# Shaping a nanobody against a Bacteroidota S23 ribosomal protein

The target is a Bacteroidota protein annotated as S23 ribosomal protein, possibly a single domain of it.

Target sequence: MKRFEDLEVYQKAFEFSIKIYKITSSKIFDSNIKNQIQRAVLSIPLNIAEGFELQSNKQFVKFLYISKGSSGEVRSLLRICERLEYLESKNVQELIIESENISKQLSKFINYLKRSEIY

The binder, a nanobody, starts as: QVQLVESGGGLVQAGGSLRLSCAASGRTSDIDGMGWFRQAQGKEREFVATIYWWKSRTYYTNSVKGRFTISRDDATNTVYLQMNSLKPEDTAIYYCAAKDFVPYVGDFGESDYDYWGQGTQVTVSS

The two are predicted to dock like this:
Amino acid sequence: MKRFEDLEVYQKAFEFSIKIYKITSSKIFDSNIKNQIQRAVLSIPLNIAEGFELQSNKQFVKFLYISKGSSGEVRSLLRICERLEYLESKNVQELIIESENISKQLSKFINYLKRSEIY
Amino acid sequence: QVQLVESGGGLVQAGGSLRLSCAASGRTSDIDGMGWFRQAQGKEREFVATIYWWKSRTYYTNSVKGRFTISRDDATNTVYLQMNSLKPEDTAIYYCAAKDFVPYVGDFGESDYDYWGQGTQVTVSS
Repeated sequence: MKRFEDLEVYQKAFEFSIKIYKITSSKIFDSNIKNQIQRAVLSIPLNIAEGFELQSNKQFVKFLYISKGSSGEVRSLLRICERLEYLESKNVQELIIESENISKQLSKFINYLKRSEIY
Repeated sequence: QVQLVESGGGLVQAGGSLRLSCAASGRTSDIDGMGWFRQAQGKEREFVATIYWWKSRTYYTNSVKGRFTISRDDATNTVYLQMNSLKPEDTAIYYCAAKDFVPYVGDFGESDYDYWGQGTQVTVSS
């Protein structure tokens, strides 16, 4: 009945990943930085999906923490991209806000799962 | 703590319109959606409409579809219910309600609201 595609945080992470791919593919020539940010951002929705499919709230929380770590990695790489002038500061700030919103929602979901009777 | 304050109720003739407002204050970052319920004299409180923050998804009870529209203003933490083509059976006290965290997009439904307003009276004369 419920699927990971129905999770708000998955939908946000999915859309954020597409956005990051489009921006970095068109604007970043440095293949090392491009590949690292793309790998990190893709890890966010993929770990949500993987954790969900394990059908264990404790295992799900472990994977949600991995996703949260990856959102921080994306944020760090975005700041590096700003300093190297690969991306405009206005665009970086908007992306950082989006990354922080995803991180906050992951934390809310983790707390929700930890308070569940079946945790 | 979230406080909800309704306004915009009143007396209106059948076929008329009213716009209800619900202002949220306090720890509003804790809520994922808001909705409206109503209670006619001598009846159970019933669901009217809800709006979920993610992609502004909306849901209406069948009796108000096409006549009522729920909307949100993020800048003022206010949700509105535009009520058109009002009927005497729409007469009720209208309550604003808010949901805490809702992990699934489809779970913005009719139950398990965490915060409630005091209500505003809507009276539709024939």

The site combines the target's N-terminal loop with helical surface, including Glu8 to Glu15 and Gln105 to Tyr112. Numbering is sequential along each chain, rather than by an antibody scheme. All structures are computed, and each mutation's effect is inferred from those predictions, not measured.

## 1. Y52Q and D107T

In the binder, CDR2's Tyr52 makes no steady contact, while CDR3's Asp107 forms a salt bridge with target Lys2. What happens with Y52Q and D107T together?

The mutant ranks better and becomes the current lead. Neither new residue holds a contact, but binder Asp32 gains a hydrogen bond to target Gln105, and binder Val102 meets target Glu8. The bridge appears dispensable, though neither mutation can be credited alone.

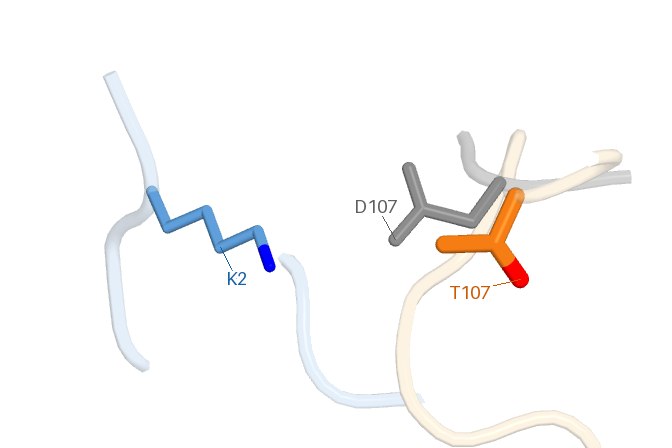
D107T beside target Lys2, with the old side chain gray, the new one orange and target residues blue. Each close-up shows one of several predicted models, with close polar atoms joined by dashes; the text goes by what most predictions agree on, which may be fewer bonds.

## 2. P103S and Y104L

CDR3's Pro103 rests against target Tyr112 and shares a backbone hydrogen bond with Glu8. Binder Tyr104 lies against target Lys2, Asp6, Leu7 and Phe52. How do P103S and Y104L fare?

Predicted affinity is lower. Serine keeps the backbone bond but loses Tyr112, and leucine loses Phe52. Either smaller side chain may leave aromatic surface uncovered.

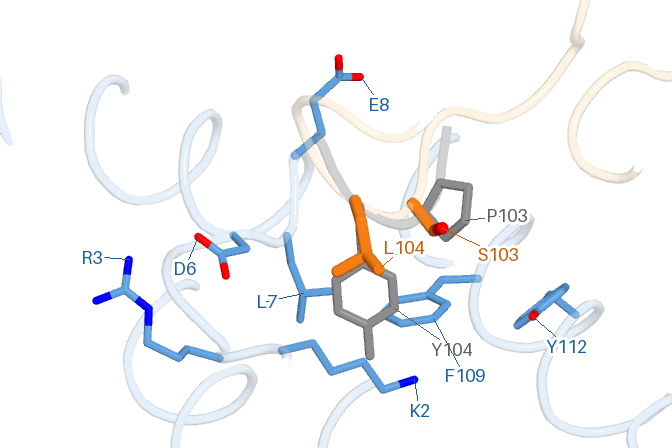
P103S and Y104L, with target residues including Asp6, Leu7 and Tyr112.

## 3. Y104W

What if Y104W sets a larger ring among binder Tyr104's partners, from Lys2 to Phe52?

This mutant ranks lower. Tryptophan keeps those partners, but binder Asp32 loses target Gln105 and Lys108, and binder Val102 leaves Glu8. The extra bulk may disturb how the neighbouring loops sit.

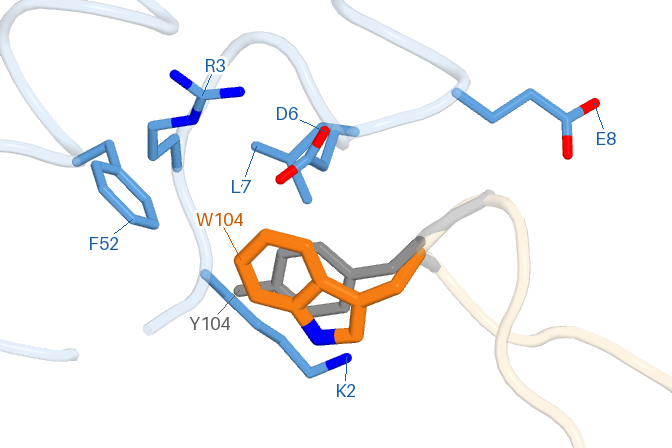
Y104W among target Lys2, Asp6, Leu7 and Phe52.

## 4. W54D and Y104Q

CDR2's Trp54 covers target Glu8, Gln11, Lys12 and Glu15, while binder Tyr104 spans the N-terminal loop and Phe52. What follows when W54D and Y104Q make both polar?

The result is a predicted loss, and the binder shifts position. Asp54 bridges to target Lys12 and touches Asn101, while Gln104 reaches only Met1. A salt bridge probably cannot replace two broad ring surfaces.

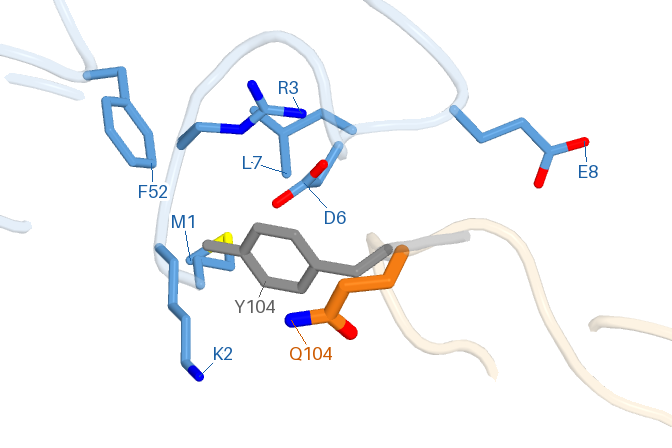
Y104Q with target residues including Met1, Leu7 and Phe52.

## 5. P103I

Binder Pro103 touches target Tyr112 and bonds to Glu8's backbone. What does P103I, bringing a branched hydrocarbon, do?

It ranks higher and becomes the current lead. Isoleucine keeps both contacts and adds target Phe109, likely covering the aromatic patch more fully. Binder Val102 gains a backbone hydrogen bond to target Gln105 and binder Val105 reaches Gln11, although binder Asp32 loses its polar links.

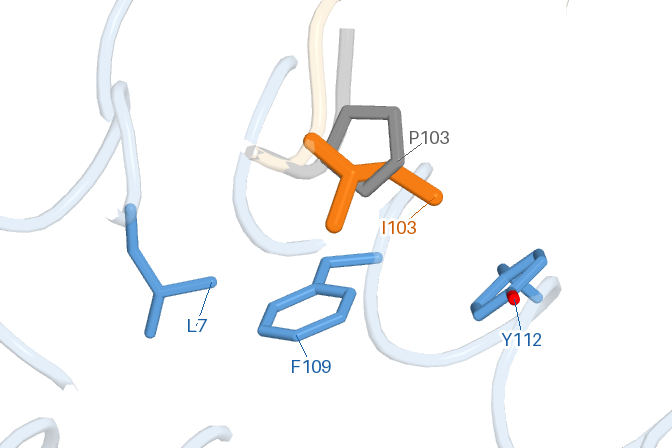
P103I near target Leu7, Phe109 and Tyr112.

## 6. K55R and V105Y

CDR2's Lys55 pairs with target Glu15. CDR3's Val105 nestles against target Asp6, Glu8 and Gln11, with a backbone hydrogen bond to Asp6. Where do K55R and V105Y take the design?

Predicted affinity is far lower. Arginine retains the salt bridge, whereas tyrosine loses Glu8 and the backbone bond. That makes V105Y the likelier cause, though it is not tested alone.

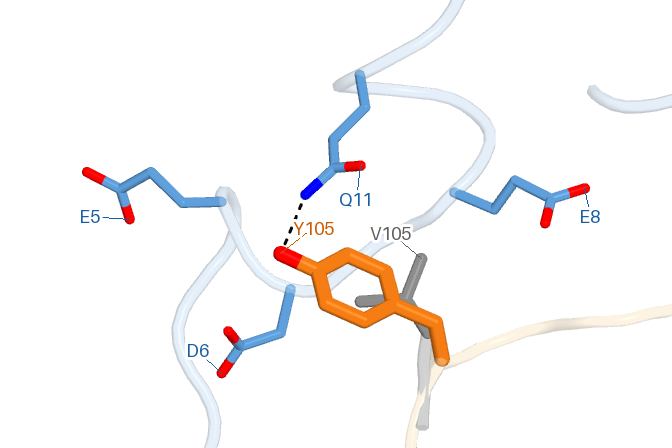
V105Y beside target Asp6, Glu8 and Gln11.

## 7. S29T

CDR1's Ser29 has no lasting contact with the target. What comes of adding a methyl group through S29T?

The ranking is essentially unchanged, and the current lead stays. Thr29 makes a backbone hydrogen bond to target Lys104, which apparently adds little.

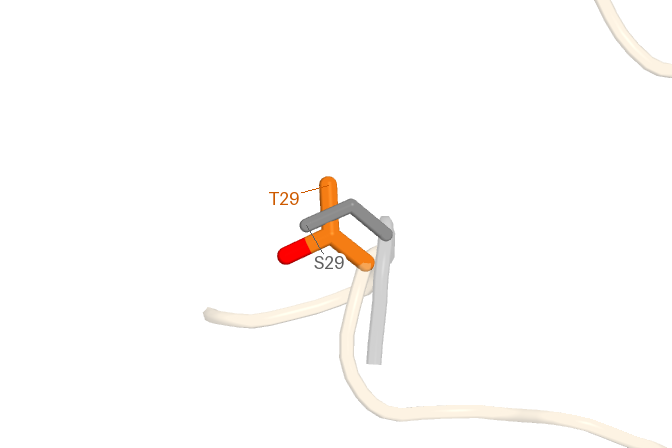
S29T, with no target residue near enough to draw.

## 8. W54F and V105P

Binder Trp54 stretches from target Glu8 to Glu15, and binder Val105 bonds to Asp6's backbone. How do W54F and V105P compare?

The predicted effect is negative. The smaller ring misses Glu15, and proline, which has no backbone NH, loses the Asp6 bond and touches only Glu8. Binder Phe101 and Tyr104 also lose target Tyr112 and Phe52 respectively, suggesting that CDR3 is unsettled.

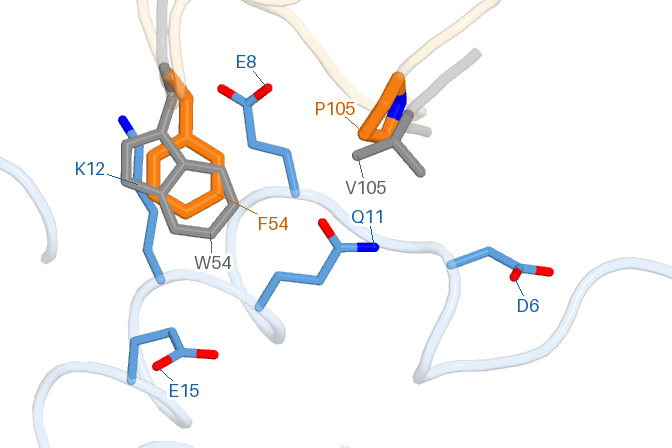
W54F and V105P with target Asp6, Glu8, Gln11, Lys12 and Glu15.

## 9. D30E and Y104R

CDR1's Asp30 grazes target Lys108, and binder Tyr104 fits against Lys2, Asp6, Leu7 and Phe52. What is the effect of D30E with Y104R?

The mutant ranks far worse. Glu30 makes a backbone hydrogen bond to Lys108, but arginine only skims the N-terminal loop and loses Phe52. A flexible, charged side chain probably suits this partly hydrophobic spot poorly.

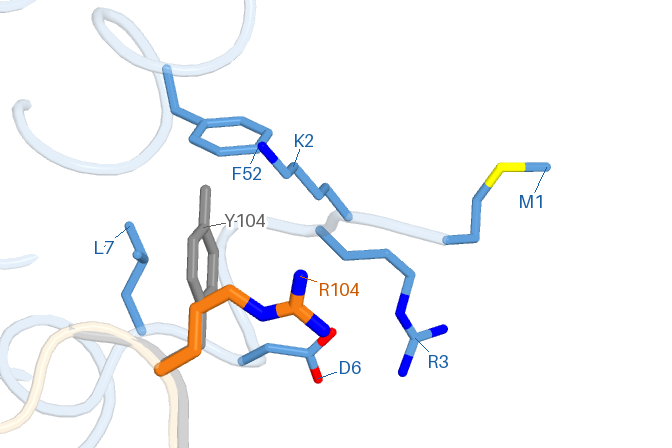
Y104R near target Lys2, Asp6, Leu7 and Phe52.

## 10. S29F and Y104F

Binder Ser29 lacks a steady partner, while Tyr104's ring meets the target's N-terminal loop and Phe52. What happens when S29F and Y104F make both phenylalanine?

Predicted affinity holds about level, so the current lead is retained. Phe29 finds no partner, and Phe104 keeps all of tyrosine's. The ring seems to matter more than its hydroxyl.

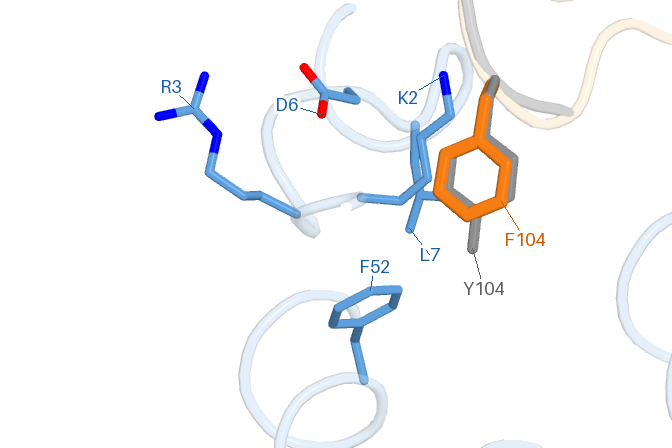
Y104F among target Lys2, Asp6, Leu7 and Phe52.

## 11. Y104Q

Binder Tyr104 still contacts target Lys2, Asp6, Leu7 and Phe52. What does Y104Q do with Trp54 left in place?

It ranks worse. Glutamine again reaches only target Met1, and binder Val105 no longer lies against Asp6. This mutation alone is enough for a predicted loss, probably because an amide cannot supply the ring's flat surface.

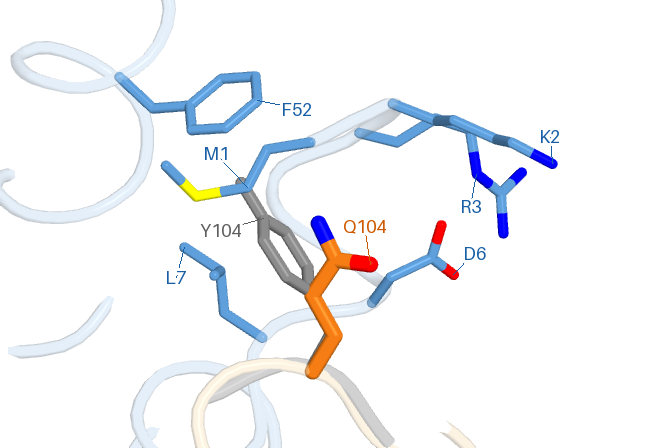
Y104Q with target Met1, Lys2, Asp6, Leu7 and Phe52.

## 12. V105K and G106D

Binder Val105 touches target Asp6, Glu8 and Gln11 and bonds to Asp6's backbone; neighbouring Gly106 has no steady contact. How does the charged pair V105K and G106D perform?

It brings a large predicted loss. Asp106 bridges to target Lys2, but Lys105 merely brushes Asp6 and Gln11, and the backbone bond disappears. Losing either valine's compact shape or glycine's flexibility could distort the loop.

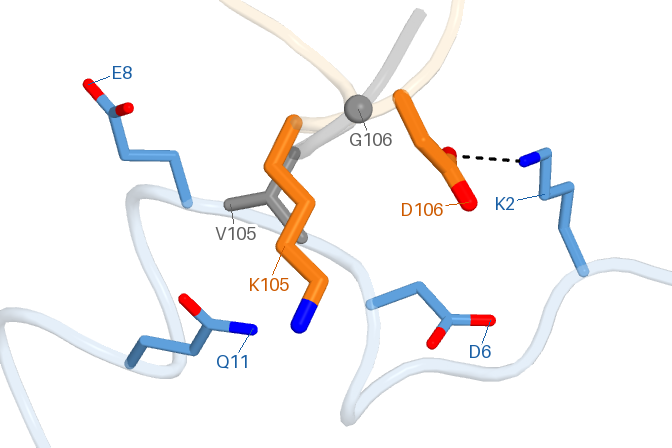
V105K and G106D near target Lys2, Asp6, Glu8 and Gln11.

## 13. D32S and Q52L

CDR1's Asp32 now sits near the like-charged target Glu8, which CDR2's Gln52 lightly touches. What do D32S and Q52L change?

There is a predicted gain, and this mutant becomes the current lead. Ser32 has no steady contact, Leu52 still grazes Glu8, and binder Asp30 gains a salt bridge with target Lys108. Relief of charge repulsion is a plausible reason, but leucine's share is unknown.

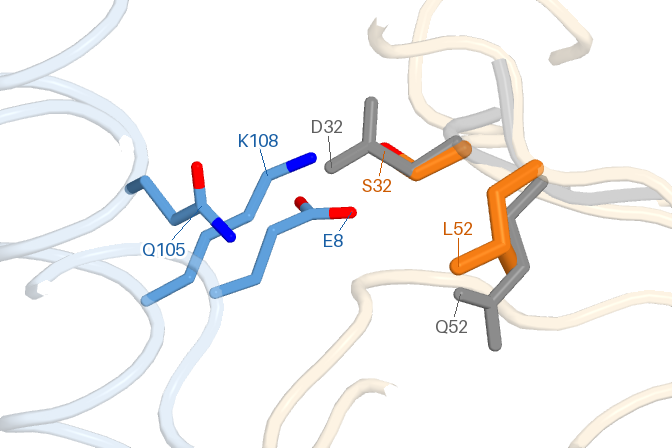
D32S and Q52L with target Glu8, Gln105 and Lys108.

## 14. K55H and V102I

Binder Lys55 bridges to target Glu15. CDR3's Val102 touches target Glu8 and makes a backbone hydrogen bond to Gln105. How do K55H and V102I turn out?

The pair ranks lower. Isoleucine preserves valine's contacts, while the largely neutral histidine trades the salt bridge for a hydrogen bond and surface contact. Binder Asp30 also loses its backbone bond to Lys108. The missing charge may be responsible, though it is not isolated.

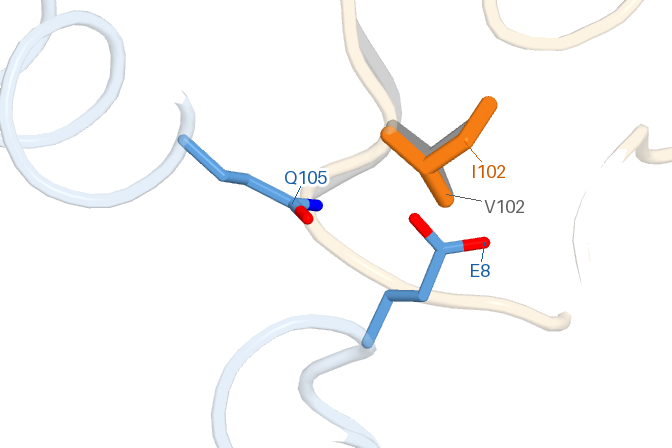
V102I beside target Glu8 and Gln105.

## 15. I103M

Binder Ile103 lies against target Phe109 and Tyr112 and bonds to Glu8's backbone. What about the longer, unbranched side chain of I103M?

The mutant ranks about the same, so isoleucine stays. Methionine keeps those contacts and adds target Leu7, while binder Asp30 loses its salt bridge. Either hydrophobic side chain seems to serve.

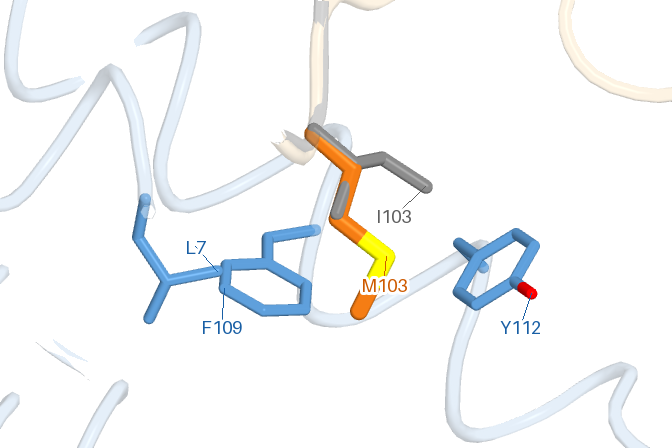
I103M near target Leu7, Phe109 and Tyr112.

## What the target asks of a binder

The best design is mutant 13, carrying D32S, Y52L, P103I and D107T. It ranks far better than the start, with a confidently predicted interface.

Final sequence: QVQLVESGGGLVQAGGSLRLSCAASGRTSDISGMGWFRQAQGKEREFVATILWWKSRTYYTNSVKGRFTISRDDATNTVYLQMNSLKPEDTAIYYCAAKDFVIYVGTFGESDYDYWGQGTQVTVSS

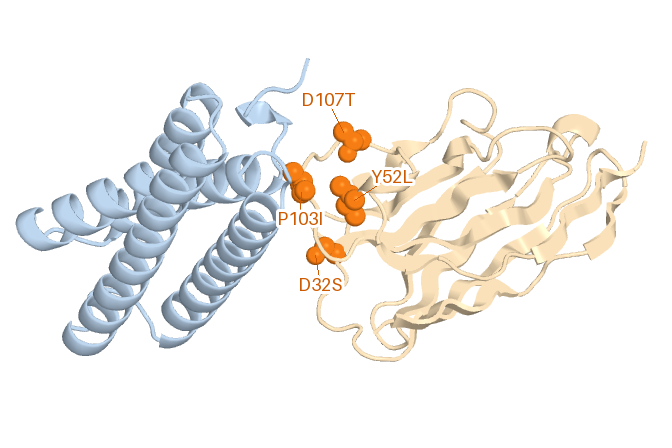
The final complex, target pale blue and binder pale orange, with side chains that differ from the start as orange spheres.

The predictions favor a CDR3 that hydrogen-bonds through its backbone to target Asp6, Glu8 and Gln105. Binder Phe101 and an isoleucine or methionine at 103 cover target Phe109 and Tyr112. Binder position 104 prefers tyrosine or phenylalanine against Leu7 and Phe52, and 105 does best with the compact valine, although its replacements all came with other mutations.

Around that core, the modelled interface uses binder Trp54's broad ring on the helix, a positive charge at 55 facing Glu15, Arg57 bonded to Gln11, and Asp30 paired with Lys108. The predictions discourage polar, charged or oversized side chains at 104, changes that break the Asp6 backbone bond, and probably an acid at 32 near Glu8. They give no reason to trade close packing for an extra salt bridge.